Target, a TetR family transcriptional regulator from Sphingomonadaceae: MKTIAIFSSLAALALTACDTPAEEPPVVEEKLGDYSAVGTEPGWAVDIKGEEIAFTSQSGNDFTLAVQRMKKTDDGWEVKGFSDRHNINIYITTGVECNDGMSDRVYADTVKIEASENGTLNGCGGAFTESDAGPSA

Starting binder, a nanobody: QVQLVESGGGLVQAGGSLRLSCGASGTIFILDWMGWYRQASGKQRELVASIYRGGSTKYADSVKGRFTISRDNAKNTVYLQMNSLKPEDTAVYYCKAGRLDYPRWYWYWGQGTQVTVSS

Predicted complex (target, then binder):
């Protein structure tokens, strides 16, 4: 890391006492990829595919938004989408197992949603294991 | 398409009982959530009772102890046993069902059945 720094004329100057130029991180940031989450009481679901967030709910306030921000956090991820009419924040805590309350599925992650018309919603996300719901073939 | 058909409504005297049924057709999947809403004249529609595929139930405070929701998963049918009926229970009762095809919910409504409780 040092890195010599900013690899331009400043790098030429940076000799210098500024000894911690973080290595310029690679410009490629880690991304969440496709992700899905679901909750109950009330029923809701979110599907993040590509750069699109699709949200459906028991109240009927369904919408689709572009992903505006996606940020890796210490505990998982934050994903935000907004438009003139809707706003959603999605907080993913990875690795905290979660049961959806209606089935035998155990999801890998715990999820919290803040949506402008629905308030705070809680649920589960990511991959799941299904002990037995009666297999659909 | 999933279709919900309610039955069992009618006129009953206060203190009486009715049993509502709602059968689903047009799907081979067990519905994940089924429930009953009601709407009295001039009022907002309200949730009365709900039941998940796994059997977990929820009731409005106004009906606890008097109403019992149950379901038959093999028939995709939900029932509402309504005991100790009061004039305040007079409303159109609507069946609602939900299917979770992860990661999407699909919601369906019945057309409603009238329940009238006379004093």
């Amino acid at each position: 890391m040092k890195t010599i720094a900013i690899f331009s004329s400043l790098a030429a100057l940076a000799l210098t006492a500024c000894d911690t130029p973080a290595e310029e991180p690679p410009v490629v940031e880690e991304k969440l990829g496709d992700y899905s989450a679901v909750g109950t009481e009330p029923g809701w679901a979110v599907d993040i595919k590509g750069e699109e967030i699709a949200f459906t709910s028991q109240s009927g306030n369904d919408f689709t938004l572009a992903v505006q921000r996606m940020k890796k956090t210490d505990d998982g991820w934050e994903v935000k989408g907004f438009s003139d009419r809707h706003n959603i924040n999605i907080y993913i805590t990875t690795g905290v197992e979660c049961n959806d309350g209606m089935s035998d599925r155990v999801y890998a992650d715990t999820v919290k949603i803040e949506a402008s018309e629905n308030g705070t919603l809680n649920g589960c996300g990511g991959a799941f294991t299904e002990s037995d719901a009666g297999p659909s073939a | 398409q999933v279709q919900l058909v309610e039955s069992g409504g009618g006129l009953v005297q206060a203190g009486g009982s009715l049993r509502l049924s709602c059968g689903a057709s047009g799907t081979i999947f067990i519905l994940d959530w089924m429930g009953w809403y009601r709407q009295a004249s001039g009022k907002q529609r309200e949730l009365v009772a709900s039941i998940y595929r796994g059997g977990s139930t929820k009731y409005a405070d106004s009906v606890k102890g008097r109403f019992t929701i149950s379901r038959d998963n093999a028939k995709n049918t939900v029932y509402l046993q309504m005991n100790s009926l009061k004039p305040e229970d007079t409303a159109v009762y609507y069946c609602k069902a939900g299917r979770l095809d992860y990661p999407r919910w699909y919601w369906y409504w019945g057309q409603g059945t009238q329940v009238t409780v006379s004093s």

The site combines target strands, including S36–G39 and W44–D47, with loops carrying T40, Q58, M102, Y107 and F128. The starting nanobody engages it mainly through CDR3, joined by Y52 of CDR2. Numbering is sequential along each chain and follows no antibody scheme. All structures and binding changes here are computed predictions, not experimental observations. Each variant is compared with the template, the best design up to that point.

## Variant 1

What do G54R, Y102S and P103F do to the starting design?

They are expected to help, and this variant becomes the template. In CDR2, R54 reaches target S103 and forms a salt bridge with target D104, which glycine cannot do. In CDR3, S102 gives up the tyrosine's hydrogen bonds and packing, but F103 takes over against target S36, V38, Y107 and F128. Adding a charge pair while keeping that patch covered may explain the gain, though the binder also shifts and no substitution is tested alone.

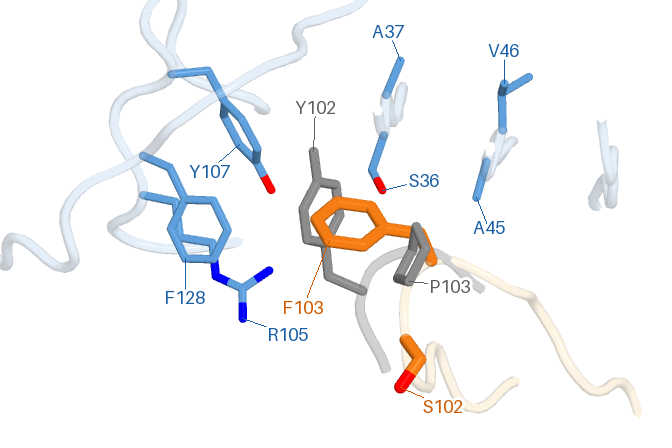
P103F and Y102S, with old side chains gray, new ones orange, and target residues including S36, Y107 and F128 blue. Only one of the repeated predictions is pictured each time, with dashes for its possible hydrogen bonds; a bond that most other predictions lack is treated as absent in the text.

## Variant 2

Does R53S, in CDR2, make a difference?

It comes out ahead in the prediction and is carried forward. Neither arginine nor serine holds a lasting contact with the target here, so the contacts do not explain the gain.

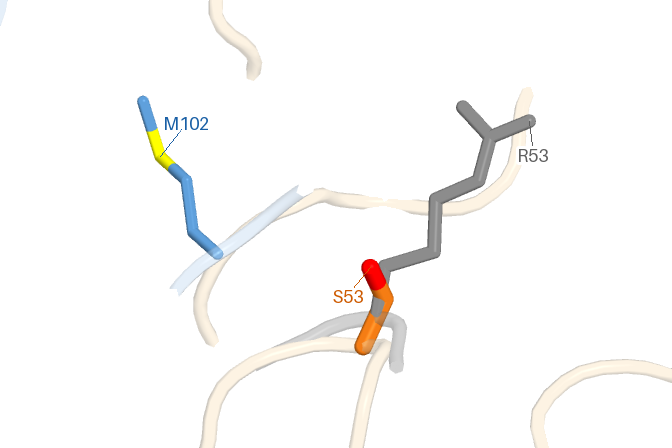
R53S, shown with target M102.

## Variant 3

How does the template respond to S53N, R54S and K96Y?

The variant is much less likely to bind, by the model, and is dropped. It cannot be placed reliably, so its contacts are unknown. In the template, R54 pairs with target D104 and K96 hydrogen-bonds to the backbone of target Q58. Losing either positively charged side chain could be costly.

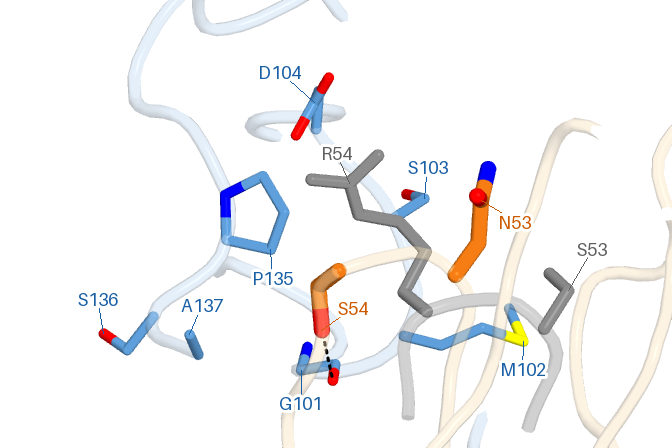
R54S and S53N, with target M102, S103 and D104.

## Variant 4

What follows from R104K, which keeps a positive charge in CDR3?

Predicted binding is about the same, and the template stays. Arginine forms a salt bridge with target D47, whereas lysine only grazes target A45, A54 and T56. Elsewhere, binder Y52 gains a hydrogen bond to the backbone of target T40, and binder W105 loses packing against target T56. The salt bridge seems dispensable, or its loss is offset.

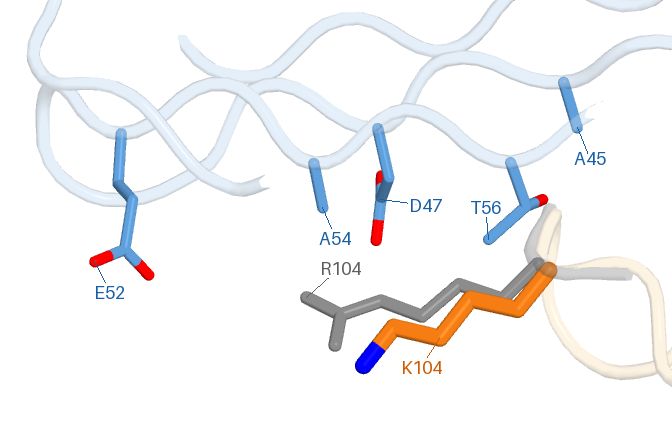
R104K, with target A45, D47 and T56.

## Variant 5

What happens when L31M accompanies the reversions S102Y and F103P?

The combination is expected to hurt and is not kept. Y102 regains its original contacts, including hydrogen bonds to the backbones of target S36 and G126, while P103 rests only against target S36. Binder W105 loses its contacts with target A45 and T56. Since CDR1 position 31 stays off the interface, the ring probably serves better at 103 than at 102.

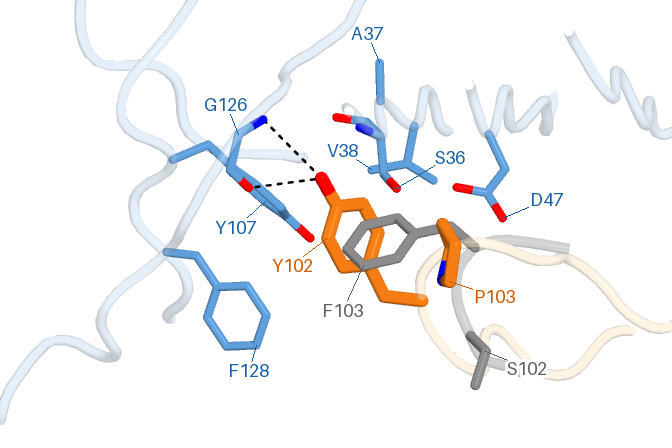
F103P and S102Y, with target S36, V38, Y107 and F128.

## Variant 6

How do Y52D, L100V and R104K fare together?

They fall far behind in the prediction and are discarded, with no dependable binding geometry. R104K is neutral alone, which points to the other two. Aspartate puts a charge where Y52 lies against target T40 and M102, and valine shortens a CDR3 side chain that already scarcely reaches the target.

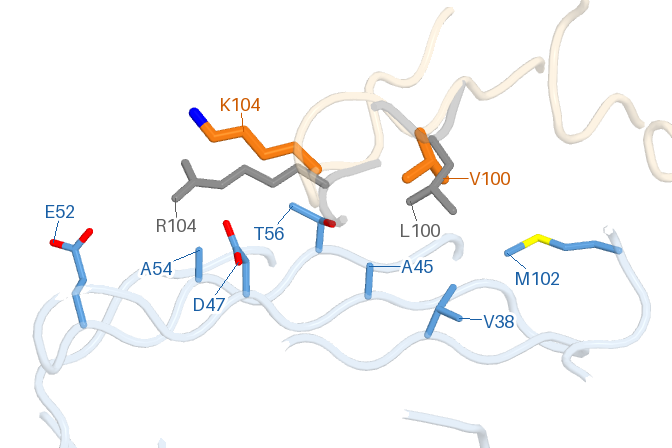
R104K and L100V laid onto the template's pose, with target V38, D47 and M102.

## Variant 7

What is the effect of R54A, K58Q and F103A?

This is expected to be a far weaker binder, so the template stands. No reliable complex emerges, but alanine can reproduce neither R54's salt bridge to target D104 nor F103's broad packing. Binder K58 only brushes target E41, making the two alanines the likelier causes.

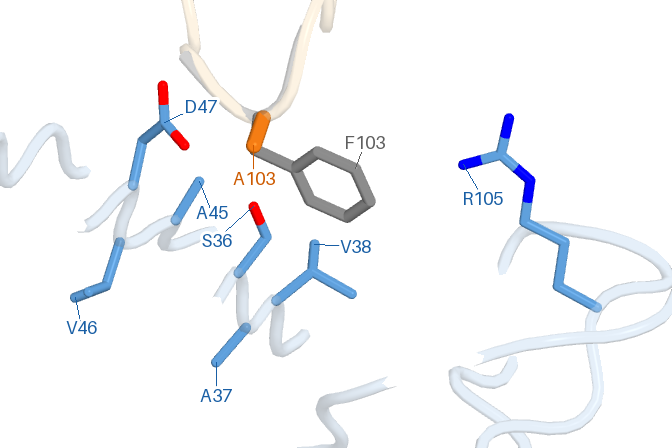
F103A laid onto the template's pose, with target S36, A37 and V38.

## Variant 8

Where do R99Y, L100F and R104K, all in CDR3, leave the design?

They are predicted to stabilize the complex, and all three enter the template. F100 settles against target V38 and M102, which leucine only skims. K104 trades the salt bridge for packing against target T56, and position 99 stays out of contact. A larger ring meeting two hydrophobic side chains is a plausible source of the gain, although L100F is not isolated.

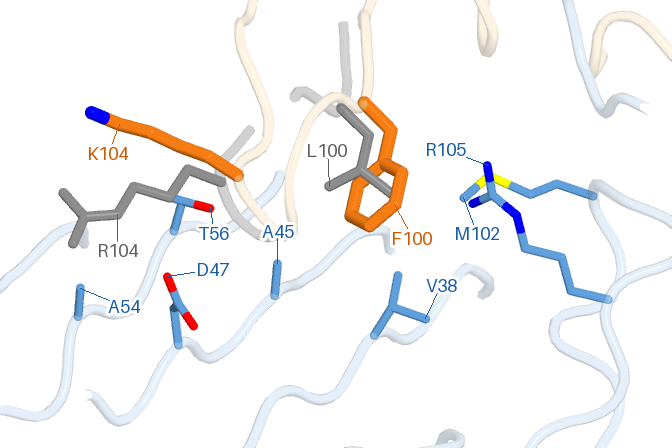
L100F and R104K, with target V38, T56 and M102.

## Variant 9

What comes of Y52F, S53G and K96L?

They are expected to hurt greatly and are left behind. F52 still lies against target T40 and M102, and L96 touches target Q58, but the hydrogen bonds to the target backbone at T40 and Q58 are gone. A new salt bridge from binder K58 to target E41 does not compensate. The missing hydroxyl and amino groups may be responsible, and glycine may also loosen CDR2.

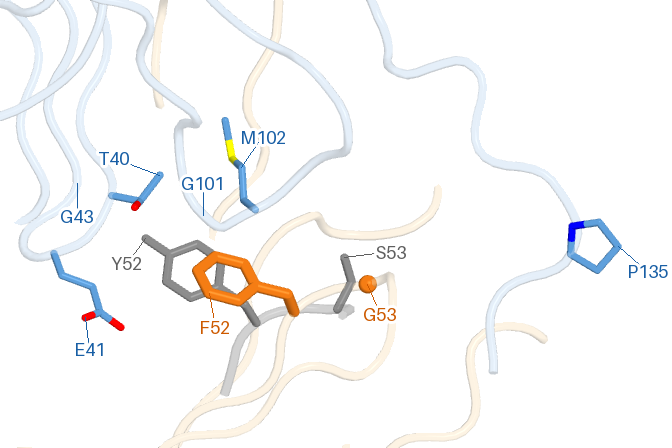
Y52F and S53G, with target T40, E41 and M102.

## Variant 10

How do the aromatic substitutions D32F, W105F and W107Y turn out?

The model finds binding much less likely and gives no trustworthy placement, so the template remains. There, W105 lies across target G43, W44, A45 and M102 and hydrogen-bonds to the backbone of target W44, a bond phenylalanine's ring cannot make. W107's contacts with target S57 and Q58 may suffer too, whereas D32 has no regular contact to lose.

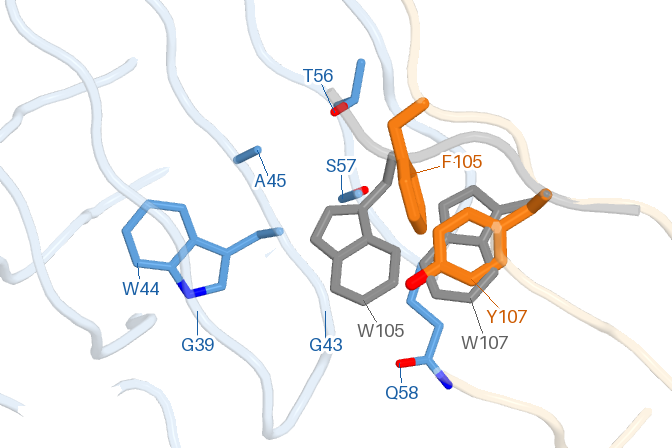
W105F and W107Y laid onto the template's pose, with target W44, S57 and Q58.

## Variant 11

What do I30L, S53M and W105N bring?

They are predicted to destabilize the complex severely and are rejected. The variant's position on the target is uncertain. Of the three replaced residues, only W105 consistently touches the target, and asparagine is probably too small and polar to replace its broad ring.

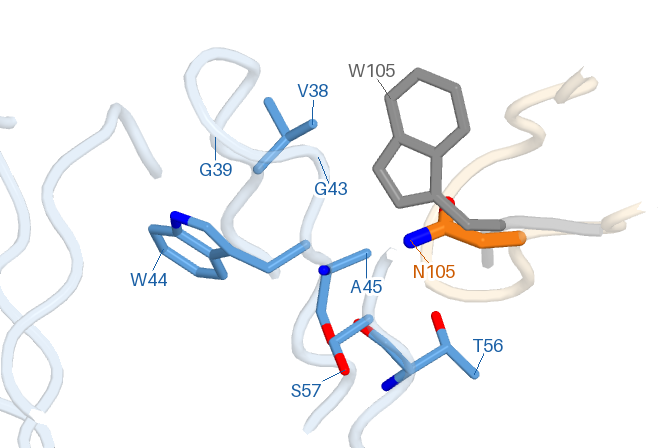
W105N laid onto the template's pose, with target G43, W44 and A45.

## Variant 12

How does F100I compare with the template?

It comes out far behind in the prediction, so F100 stays. Both side chains meet target V38 and M102, and the contacts alone do not explain the gap. A flat ring may cover this surface better than a β-branched chain, suggesting that hydrophobicity is not enough.

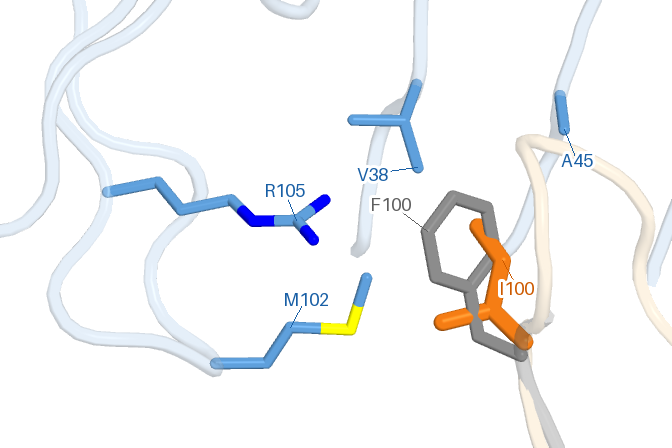
F100I, with target V38, A45 and M102.

## Variant 13

What results from I30L, R54H and F103W?

The variant is expected to be a weaker binder and is set aside. H54 still touches target M102 but loses target S103 and the salt bridge to target D104. W103 keeps all of phenylalanine's partners and adds target D47, while position 30 remains off the interface. The lost charge pair is the simplest explanation, though the bulkier ring could also fit less well.

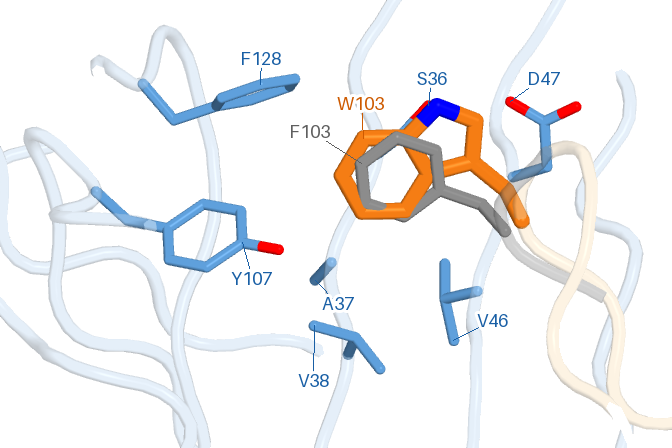
F103W, with target S36, V38, D47, Y107 and F128.

## Variant 14

How do I28E, S53T and W105D affect the complex?

They are predicted to destabilize it greatly, and none is retained. No convincing arrangement is found. Binder positions 28 and 53 lack persistent contacts in the template, so suspicion falls on aspartate, which removes W105's ring and cannot donate its side-chain hydrogen bond.

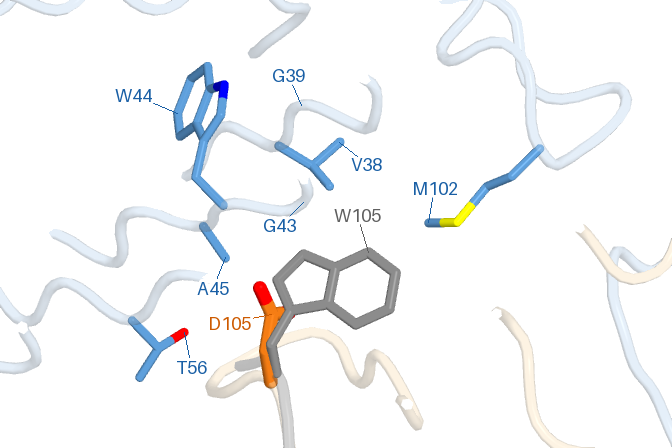
W105D laid onto the template's pose, with target W44, A45 and M102.

## Variant 15

What about I30L, K96S and W105L?

This is expected to be a much weaker binder, with no well-defined placement, and the template holds. Leucine is hydrophobic but lacks tryptophan's flat face and ring NH, and serine is probably too short to replace K96 at target Q58. The two effects cannot be separated.

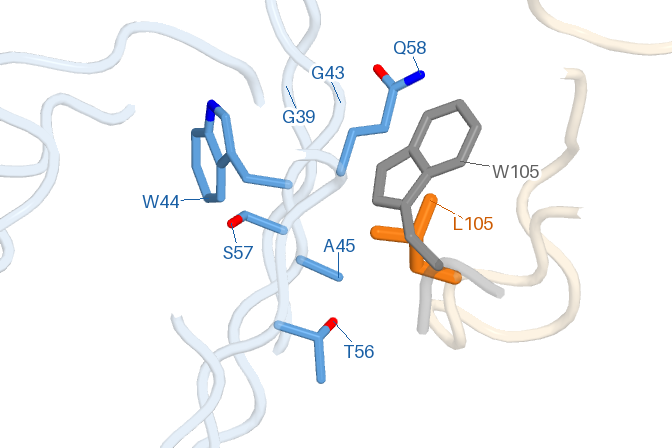
W105L, with target G43, W44, A45 and T56.

## Variant 16

What does Y52W do on its own?

It is expected to hurt badly, so tyrosine stays. Tryptophan keeps the packing against target T40 and M102 but loses the hydrogen bond to the target backbone at T40. As with Y52F, this suggests a role for the hydroxyl, although ring size may also matter.

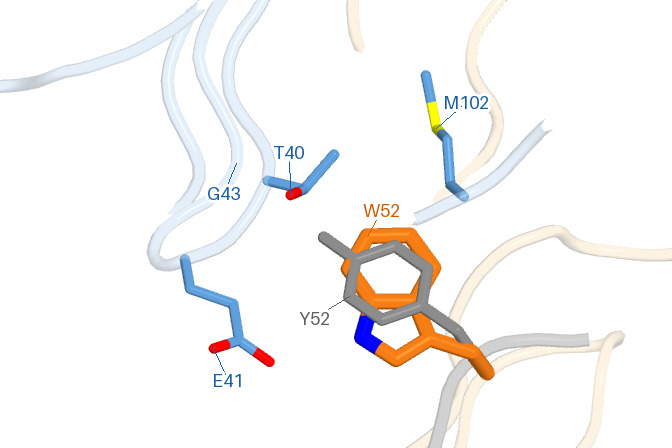
Y52W, with target T40, E41 and M102.

## Variant 17

How does L31F fare alongside the reversions F100L and F103P?

The variant finishes far behind in the prediction and is not adopted. L100 loses target V38, P103 loses target A37, Y107 and F128, and F31 makes no lasting contact. The binder also shifts, and its R54 loses the salt bridge to target D104. The two CDR3 rings may therefore help position the rest of the interface.

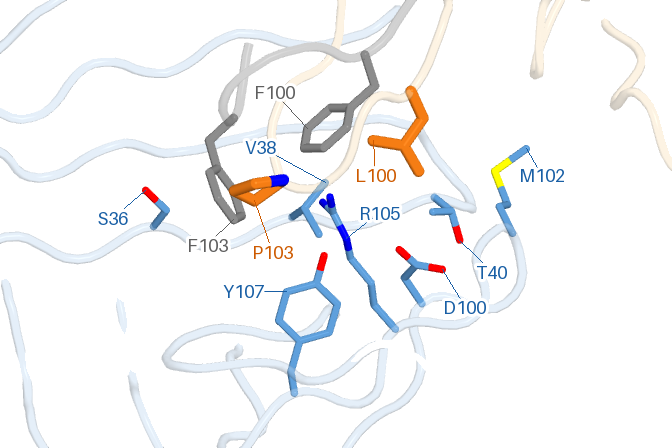
F103P and F100L, with target S36, V38, M102 and Y107.

## The resulting design

The best design is variant 8, which carries R53S, G54R, R99Y, L100F, Y102S, P103F and R104K and is expected to be a far stronger binder than the start.

Its sequence: QVQLVESGGGLVQAGGSLRLSCGASGTIFILDWMGWYRQASGKQRELVASIYSRGSTKYADSVKGRFTISRDNAKNTVYLQMNSLKPEDTAVYYCKAGYFDSFKWYWYWGQGTQVTVSS

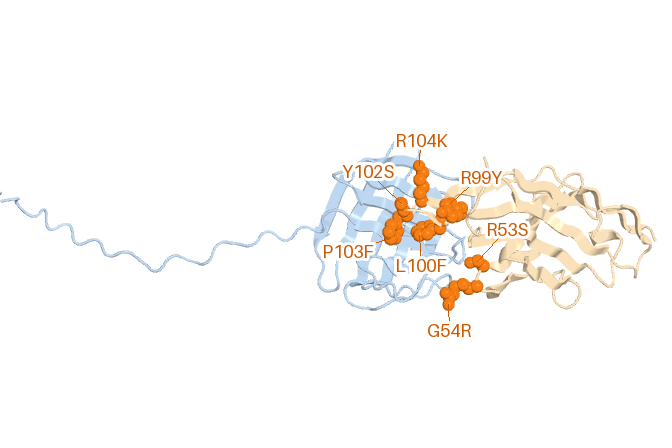
The final complex, with the target pale blue, the binder pale orange and side chains that differ from the start as orange spheres.

The predictions favor a binder that covers this target's strands and adjoining loops with CDR3 rings: F100 on target V38 and M102, F103 on target S36–V38, Y107 and F128, and W105 on target G43–A45. Around them, they favor polar anchors: Y52 bonding to the backbone of target T40, R54 pairing with target D104, and K96 and W107 bonding to the backbones of target Q58 and S57. Binder W33 and Y37 also meet target Q58. Binder position 104 accepts arginine or lysine, and 53 does better with serine than arginine.

The clearest things to avoid are isoleucine at 100 and tryptophan at 52, each of which sharply lowers predicted binding alone. The predictions also disfavor shrinking F103 or replacing R54, K96 or W105, though that evidence comes from combined substitutions.